The starting design was a 93-residue helical minibinder set against a bacteriophage minor capsid protein.

Target sequence: MDDRPLRMVSKTETDQISRKLLVWLNQYEDKPANIAFEYLPSDQPGMALSTIQGAYKTKEYVRGAYQGQYQFKIIYRLQPSSNNDRLKADEILDAIGDWAVSRRPLPYLGDGKQATKITCNTRAAMFARYDDNTEDHQILMTMDYFSN

Starting binder: HFYNYYEYVRTLTRALRIIGEDAQRNGNRIPEHFRRAIRRFMRRVRRFMRALRRYLRRLRRGGPPPEEVNEALEEFEEEFLEIPDEFEEIEDH

Computed backbone of the complex, before any changes:
């Protein structure tokens, strides 16, 4: 067992960050579906924000202030009927990722928390295919933020 | 649109003050280039706040945003993109 104390942010605080990020991501207009939190429909196209790891502190300051990271992915579920559909799915996700990296202002996360940087860790790629010809494509991203 | 920038500027300004306070409390010297960066950032904050106030007056009277508001936003965004690296440099103390 690892004895080191974890610098994790609470689930409640992480969920608050997730809510603010979700609203901000949905400002992107050219998406095939609204982005849901941790949910993908089984029988139609959908998009989801999914956390890879809860928010955690990378540096602590006085009076409880800290710098943190929130690692997430954006998933696009679809039932492609051609290779063109698969390529377009990746183009759509890459466009969302590029928008998030360059979009200003970065999201305000509530309670004196401000995103300071968003980076795209991957390009879009398929990560799962199911027996019913449903495919999930994803990008992985990191949001750095400061909490006062 | 501009309300998001207001919270952004306010929150980052407070963050910079906390980082400086932490450095001084721990006896760390704040490098001169970081102090210069903070001063540049604060000048952009003041310019942005002036442009925002002028824009809000125009909204009450009805009218398009003035070009100077867009210019101030672009200058602020350029300055902001450099600030996260300055945070990291102070943390190494």
């Amino acid at each position: 067992m690892d004895d080191r104390p974890l610098r994790m942010v609470s689930k409640t605080e992480t969920d608050q960050i997730s809510r603010k990020l979700l609203v901000w991501l949905n400002q992107y207009e050219d998406k095939p579906a609204n982005i849901a939190f941790e949910y993908l429909p089984s029988d139609q196209p959908g998009m989801a924000l999914s956390t890879i790891q809860g928010a955690y502190k990378t540096k602590e300051y006085v009076r409880g202030a800290y710098q943190g990271q929130y690692q997430f992915k954006i998933i696009y579920r679809l039932q492609p009927s051609s290779n063109n559909d698969r390529l377009k799915a990746d183009e759509i996700l890459d466009a969302i990722g590029d928008w998030a990296v360059s979009r200003r202002p970065l999201p305000y996360l509530g309670d004196g928390k401000q995103a300071t940087k968003i980076t795209c860790n991957t390009r879009a790629a398929m990560f799962a295919r199911y027996d019913d010809n449903t495919e999930d494509h994803q990008i992985l991203m990191t949001m750095d933020y400061f909490s006062n | 649109h501009f309300y998001n920038y207001y919270e952004y500027v306010r929150t980052l300004t407070r963050a910079l003050r906390i980082i400086g306070e932490d450095a001084q409390r721990n006896g760390n010297r704040i490098p001169e280039h970081f102090r210069r960066a903070i001063r540049r950032f604060m000048r952009r904050v003041r310019r942005f706040m002036r442009a925002l106030r002028r824009y809000l007056r125009r909204l009450r009277r009805g009218g398009p945003p003035p070009e100077e508001v867009n210019e101030a936003l672009e200058e602020f965004e350029e300055e902001f993109l450099e600030i996260p690296d300055e945070f990291e440099e102070i943390e190494d103390h």

Binder helix 1 made most of the contacts, running from target Arg104 and Pro105, past Gln114, Phe146 and Asn148, to Tyr61, Val62 and Arg63. Helix 3 added contacts with target Arg104, Thr116 and Lys59. Nothing was tested at the bench, so all structures and effects on binding are predictions. Each mutant was compared with the reference, the best design up to that point.

The first mutant combined Leu12Asn and Ile18Thr. Leu12 had rested against target Gln114, and Ile18 against target Tyr61, Ala65 and Asn148. The modelled interface was plausibly less stable, and no reliable pose emerged. Both substitutions traded nonpolar surface for polar groups, which may have loosened the packing.

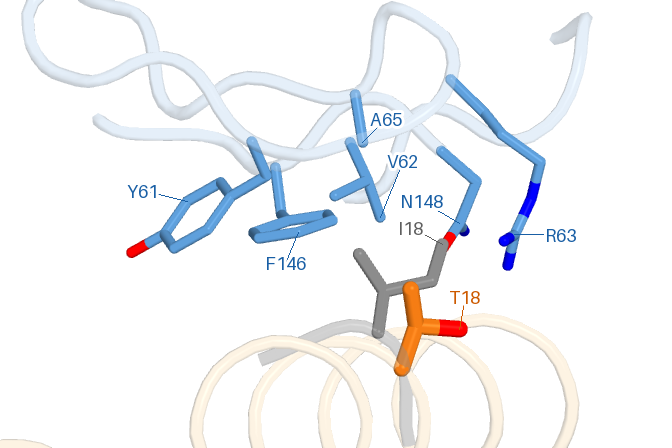
Ile18Thr overlaid on the earlier pose near target Tyr61, Ala65 and Asn148, with old side chain gray, new orange and target blue. These views use one predicted model apiece and draw its polar contacts as dashes; the text goes by what most predictions agree on, which may be fewer bonds.

Next came Ile19Leu and Phe80Ser. Ile19 had lain against target Tyr61 and Phe146, and Phe80 against target Thr116. Predicted affinity decreased, and the binder's placement became uncertain. Losing a large ring seems the harsher change, though leucine's different branching could also have mattered.

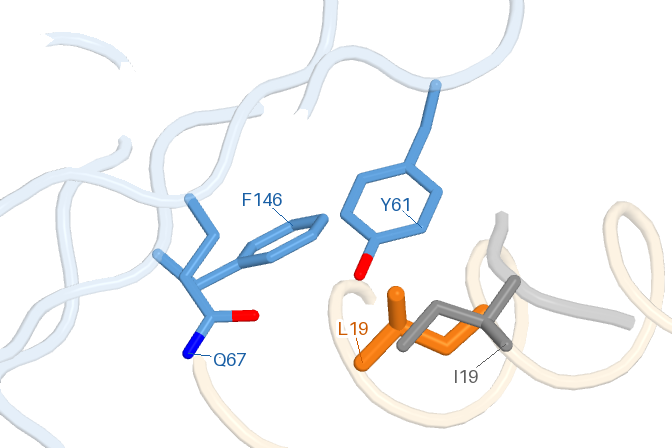
Ile19Leu beside target Tyr61, Gln67 and Phe146.

Tyr5Arg and Ile18Lys replaced a ring touching target Arg104 and Pro105, and the isoleucine beside target Tyr61, Ala65 and Asn148. The computed effect on binding was negative, with no dependable pose. Both added positive charge near target arginines, and like threonine, lysine may have suited position 18's nonpolar surroundings poorly.

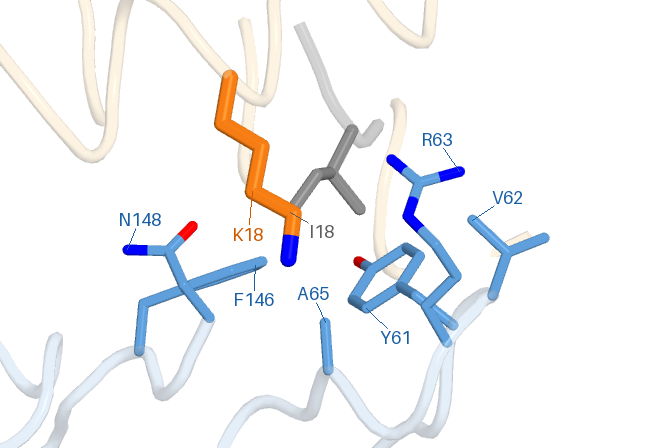
Ile18Lys overlaid on the earlier pose near target Tyr61, Arg63 and Ala65.

Asn4Glu changed a residue that only grazed target Pro105. The interface was predicted to be less stable, and the binder found no clear position. So slight a contact does not explain the result.

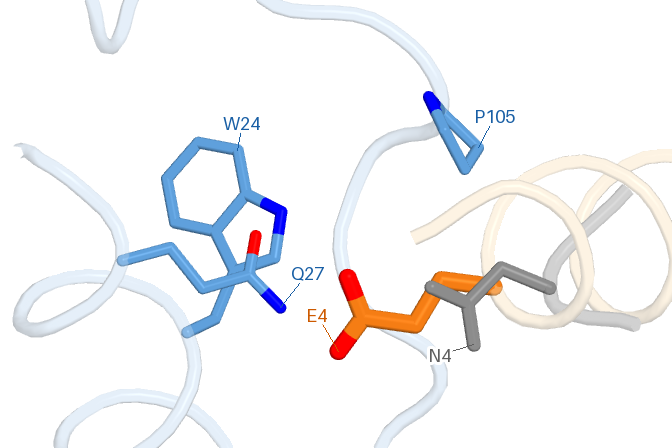
Asn4Glu overlaid on the earlier pose near target Trp24, Gln27 and Pro105.

Tyr8Gln, Arg14Gln, Asn26Arg and Pro84Gln arrived together. Tyr8 had packed against target Pro105 and Gln114, Arg14 and Pro84 had brushed target Asn148 and Thr116 respectively, and Asn26 had no lasting partner. Predicted affinity increased, making this the reference. In a shifted pose, Gln8 touched target Tyr108 and hydrogen-bonded to target Gln114. Gln14 met target Asn148, Gln84 met target Leu106, and Arg26 sat near the like-charged target Lys59. Binder Asn4 and Glu7 also reached target Tyr108. Engaging that loop probably helped, as might removing a proline from a helix, but no substitution can be credited alone.

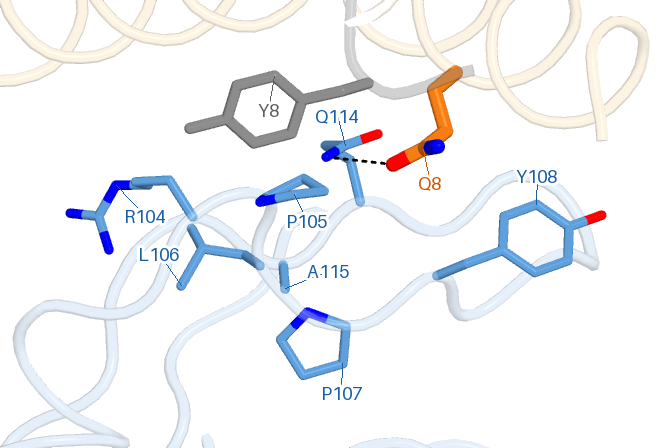
Tyr8Gln among target Pro105, Tyr108 and Gln114.

Leu12Ala and Arg25Gly altered the residues lying against target Gln114 and Val62, respectively. The expected effect on binding was negative, and the pose was unresolved. Both removed packing surface, and glycine may also have weakened the helix.

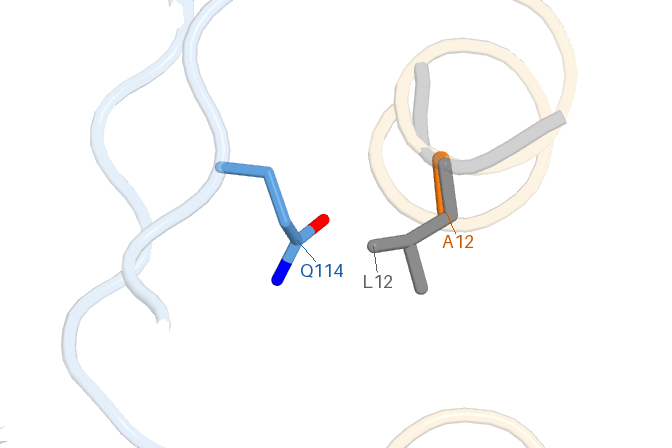
Leu12Ala beside target Gln114.

The next mutant carried Glu7Ser, Leu12Asn, Glu77Ser and Glu91Ala. Glu7 had hydrogen-bonded to target Tyr108, while Leu12 touched target Gln114, Glu77 skimmed target Pro105 and Glu91 met target Thr116. The modelled interface was plausibly far less stable, without a trustworthy pose. The shorter replacements may have failed to reach their partners, and three negative charges were lost opposite a site rich in basic residues.

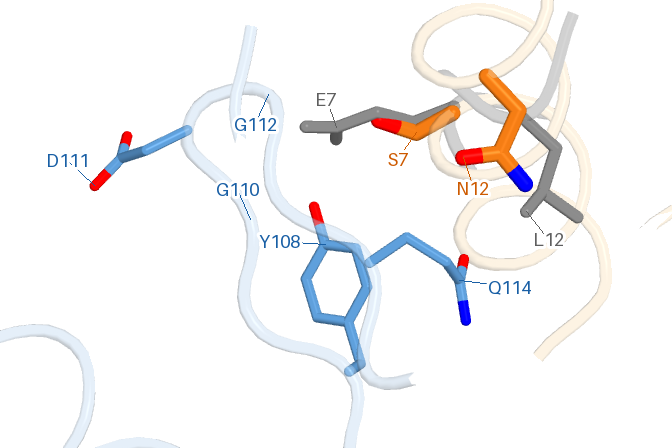
Glu7Ser and Leu12Asn near target Tyr108 and Gln114.

Gln8Asp was paired with Asp22Ile. Gln8 had contacted target Tyr108 and hydrogen-bonded to target Gln114, and Asp22 had leaned on target Tyr61. Predicted affinity fell sharply, and no convincing pose remained. Aspartate is shorter than glutamine and cannot donate a side-chain hydrogen bond, which may have hurt, as may losing position 22's polar group.

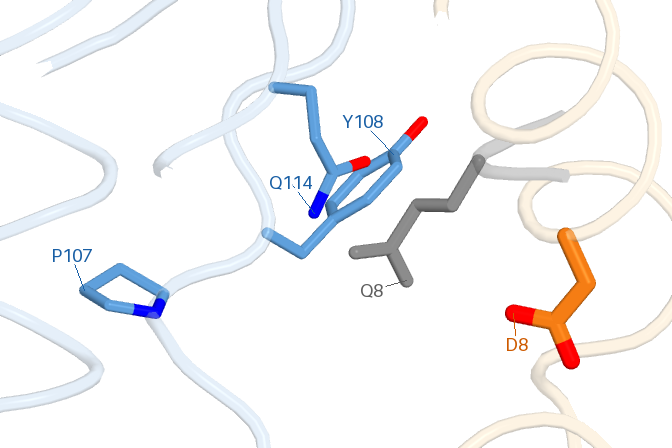
Gln8Asp overlaid on the earlier pose near target Pro107, Tyr108 and Gln114.

Glu21Arg, Arg25Glu, Phe80Ala and Phe87Pro followed. Glu21 had formed a salt bridge with target Arg63, Arg25 and Phe80 had packed against target Val62 and Pro105 respectively, and Phe87 had grazed target Thr116. The computed effect on binding was strongly negative, leaving the placement undefined. Likely causes included turning a salt bridge into a repulsion, removing two rings and putting proline into helix 3.

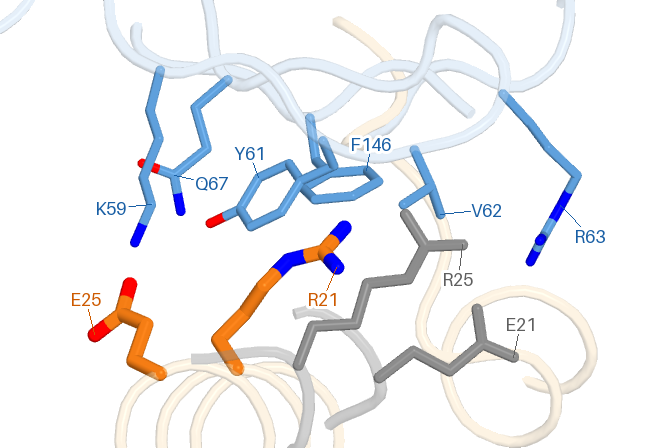
Glu21Arg and Arg25Glu overlaid on the earlier pose near target Val62 and Arg63.

Asn4Glu was then tried with Glu91Met. Asn4 now lay against target Tyr108, and Glu91 against target Thr116. The interface was predicted to be more stable, and this mutant became the reference. Glu4 kept its partner, Met91 packed against target Gln67, and binder Glu21 and Asp22 both gained contact with target Val62. Methionine's flexible, nonpolar chain may have suited the strand surface. Since Asn4Glu had fared worse alone in the starting design, either the new pose accommodated it or Met91 outweighed it.

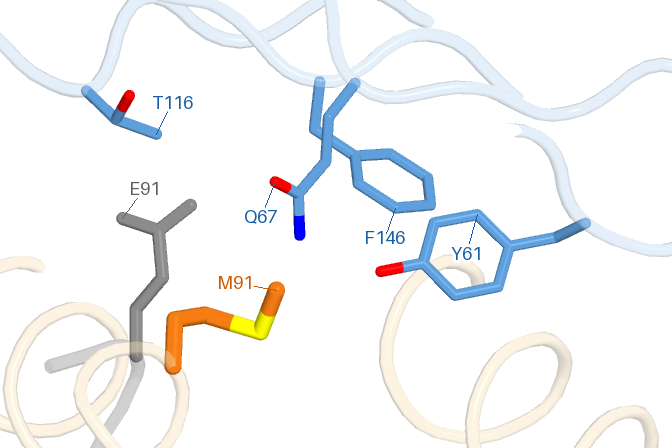
Glu91Met among target Tyr61, Gln67, Thr116 and Phe146.

Leu81Ser changed a residue resting on target Arg104 and Pro105. Predicted affinity rose, and the substitution was carried forward. Ser81 still touched target Arg104, which now formed a salt bridge with binder Asp85, while binder Gln84 hydrogen-bonded to the backbone of target Leu106. The smaller side chain probably let helix 3 settle against this loop.

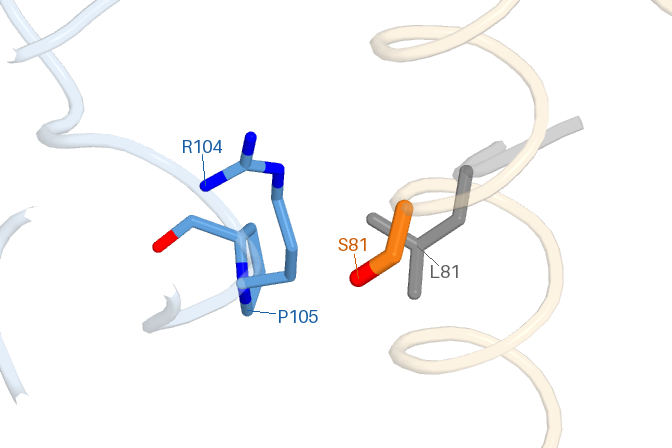
Leu81Ser beside target Arg104 and Pro105.

In Tyr5Leu with Leu12Met, the old tyrosine had only brushed target Pro105, and the old leucine had packed against target Gln114. The expected effect on binding was positive, giving a new reference. Leu5 had no persistent partner. Met12 stayed on target Gln114, joined by binder Gln8 and Phe87, although binder Glu88 lost a salt bridge with target Arg104. Methionine may have supplied the nonpolar reach that alanine and asparagine lacked, but its effect was not isolated.

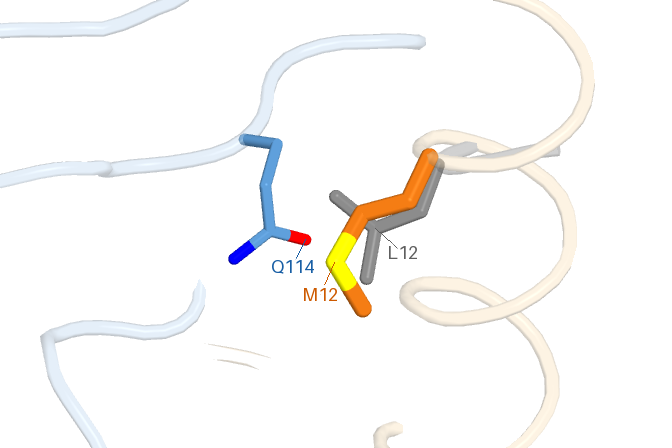
Leu12Met beside target Gln114.

Arg25Gln came with Phe87Met. Arg25 had touched target Val62, close to the like-charged target Arg63, and Phe87 had covered target Gln114 and Thr116. The modelled interface was plausibly less stable. The binder adopted a different pose, with Gln25 against target Arg104 and Pro105, and Met87 just reaching target Tyr108. The lost packing may have mattered more than relief from charge repulsion.

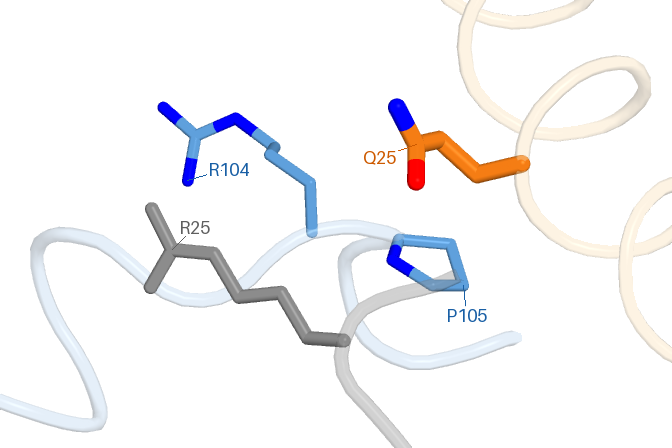
Arg25Gln near target Arg104 and Pro105, with the two binders superimposed.

Gln8Tyr, Met12Leu, Ala15Gly and Gln24Arg were made together. Gln8 and Met12 had shared target Gln114, with Gln8 also touching target Tyr108. Ala15 had packed against target Phe146 and made a backbone hydrogen bond with target Asn148, while Gln24 had no regular contact. Predicted affinity decreased greatly, and no pose was credible. Tyr8 and Leu12 had been tolerated in the starting design, so suspicion falls on the helix-loosening glycine, though tyrosine may also have fitted the shifted pose badly.

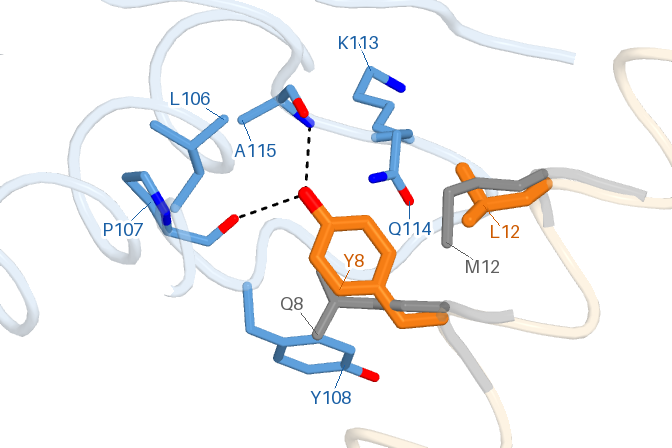
Gln8Tyr and Met12Leu near target Tyr108 and Gln114.

Glu4Gln and Gln84Leu replaced the residue against target Tyr108 and the one hydrogen-bonded to target Leu106. The computed effect on binding was negative. Gln4 kept its contact, and Leu84 packed against target Leu106 and Gln114, while binder Phe87 lost touch with the latter. Leucine's side chain cannot hydrogen-bond, a likely cost, although the lost charge at position 4 may have contributed.

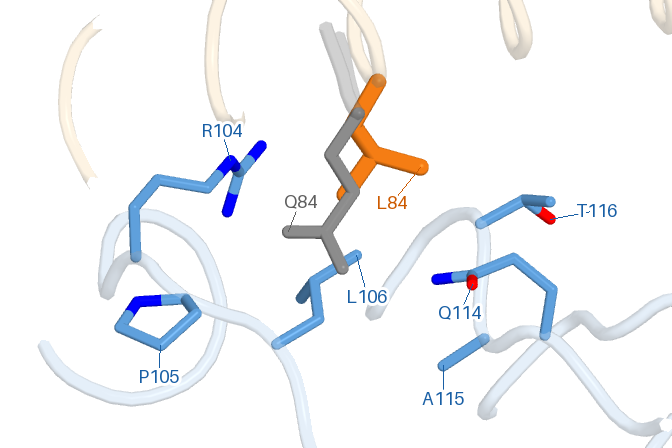
Gln84Leu near target Pro105, Leu106 and Gln114.

The best design overall was therefore the reference established by Tyr5Leu and Leu12Met, which also carried Asn4Glu, Tyr8Gln, Arg14Gln, Asn26Arg, Leu81Ser, Pro84Gln and Glu91Met. It was predicted to bind far better than the start, with a confidently modelled interface.

Final binder: HFYELYEQVRTMTQALRIIGEDAQRRGNRIPEHFRRAIRRFMRRVRRFMRALRRYLRRLRRGGPPPEEVNEALEEFEEEFSEIQDEFEEIMDH

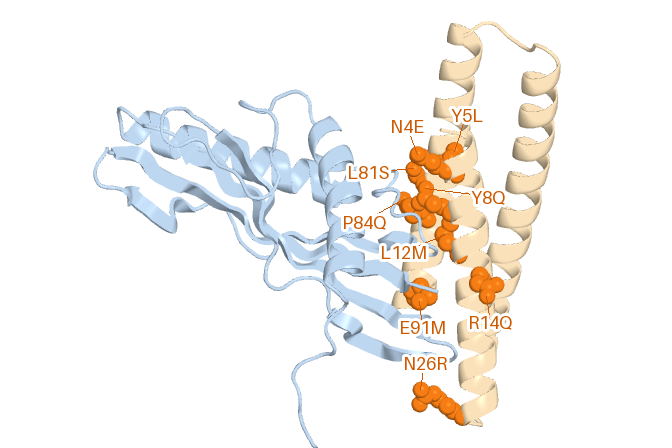
The final complex, with target pale blue, binder pale orange and side chains that differ from the start as orange spheres.

For this target, the predictions favored nonpolar packing on the strands, bordered by polar contacts with the loops. The nonpolar part comprised binder Ala15, Ile18, Ile19 and Met91 around target Tyr61, Ala65 and Phe146, Met12 and Phe87 over target Gln114, and Phe80 on target Pro105. Hydrogen bonds came from binder Glu7, Gln8 and Gln84, reaching target Tyr108, Gln114 and the Leu106 backbone, respectively. Acidic side chains suited the basic rim, with binder Glu21 facing target Arg63, Asp85 facing target Arg104, and Glu88 and Asp92 facing target Lys117.

A small serine at binder position 81 was the only gain traced to a single substitution, so the other preferences are less certain. The predictions argued against glycine or proline in the contacting helices, short side chains at positions 12 and 80, polar ones at 18, positive charge at 21, and giving up Arg25 or the hydrogen bonds at 7, 8 and 84.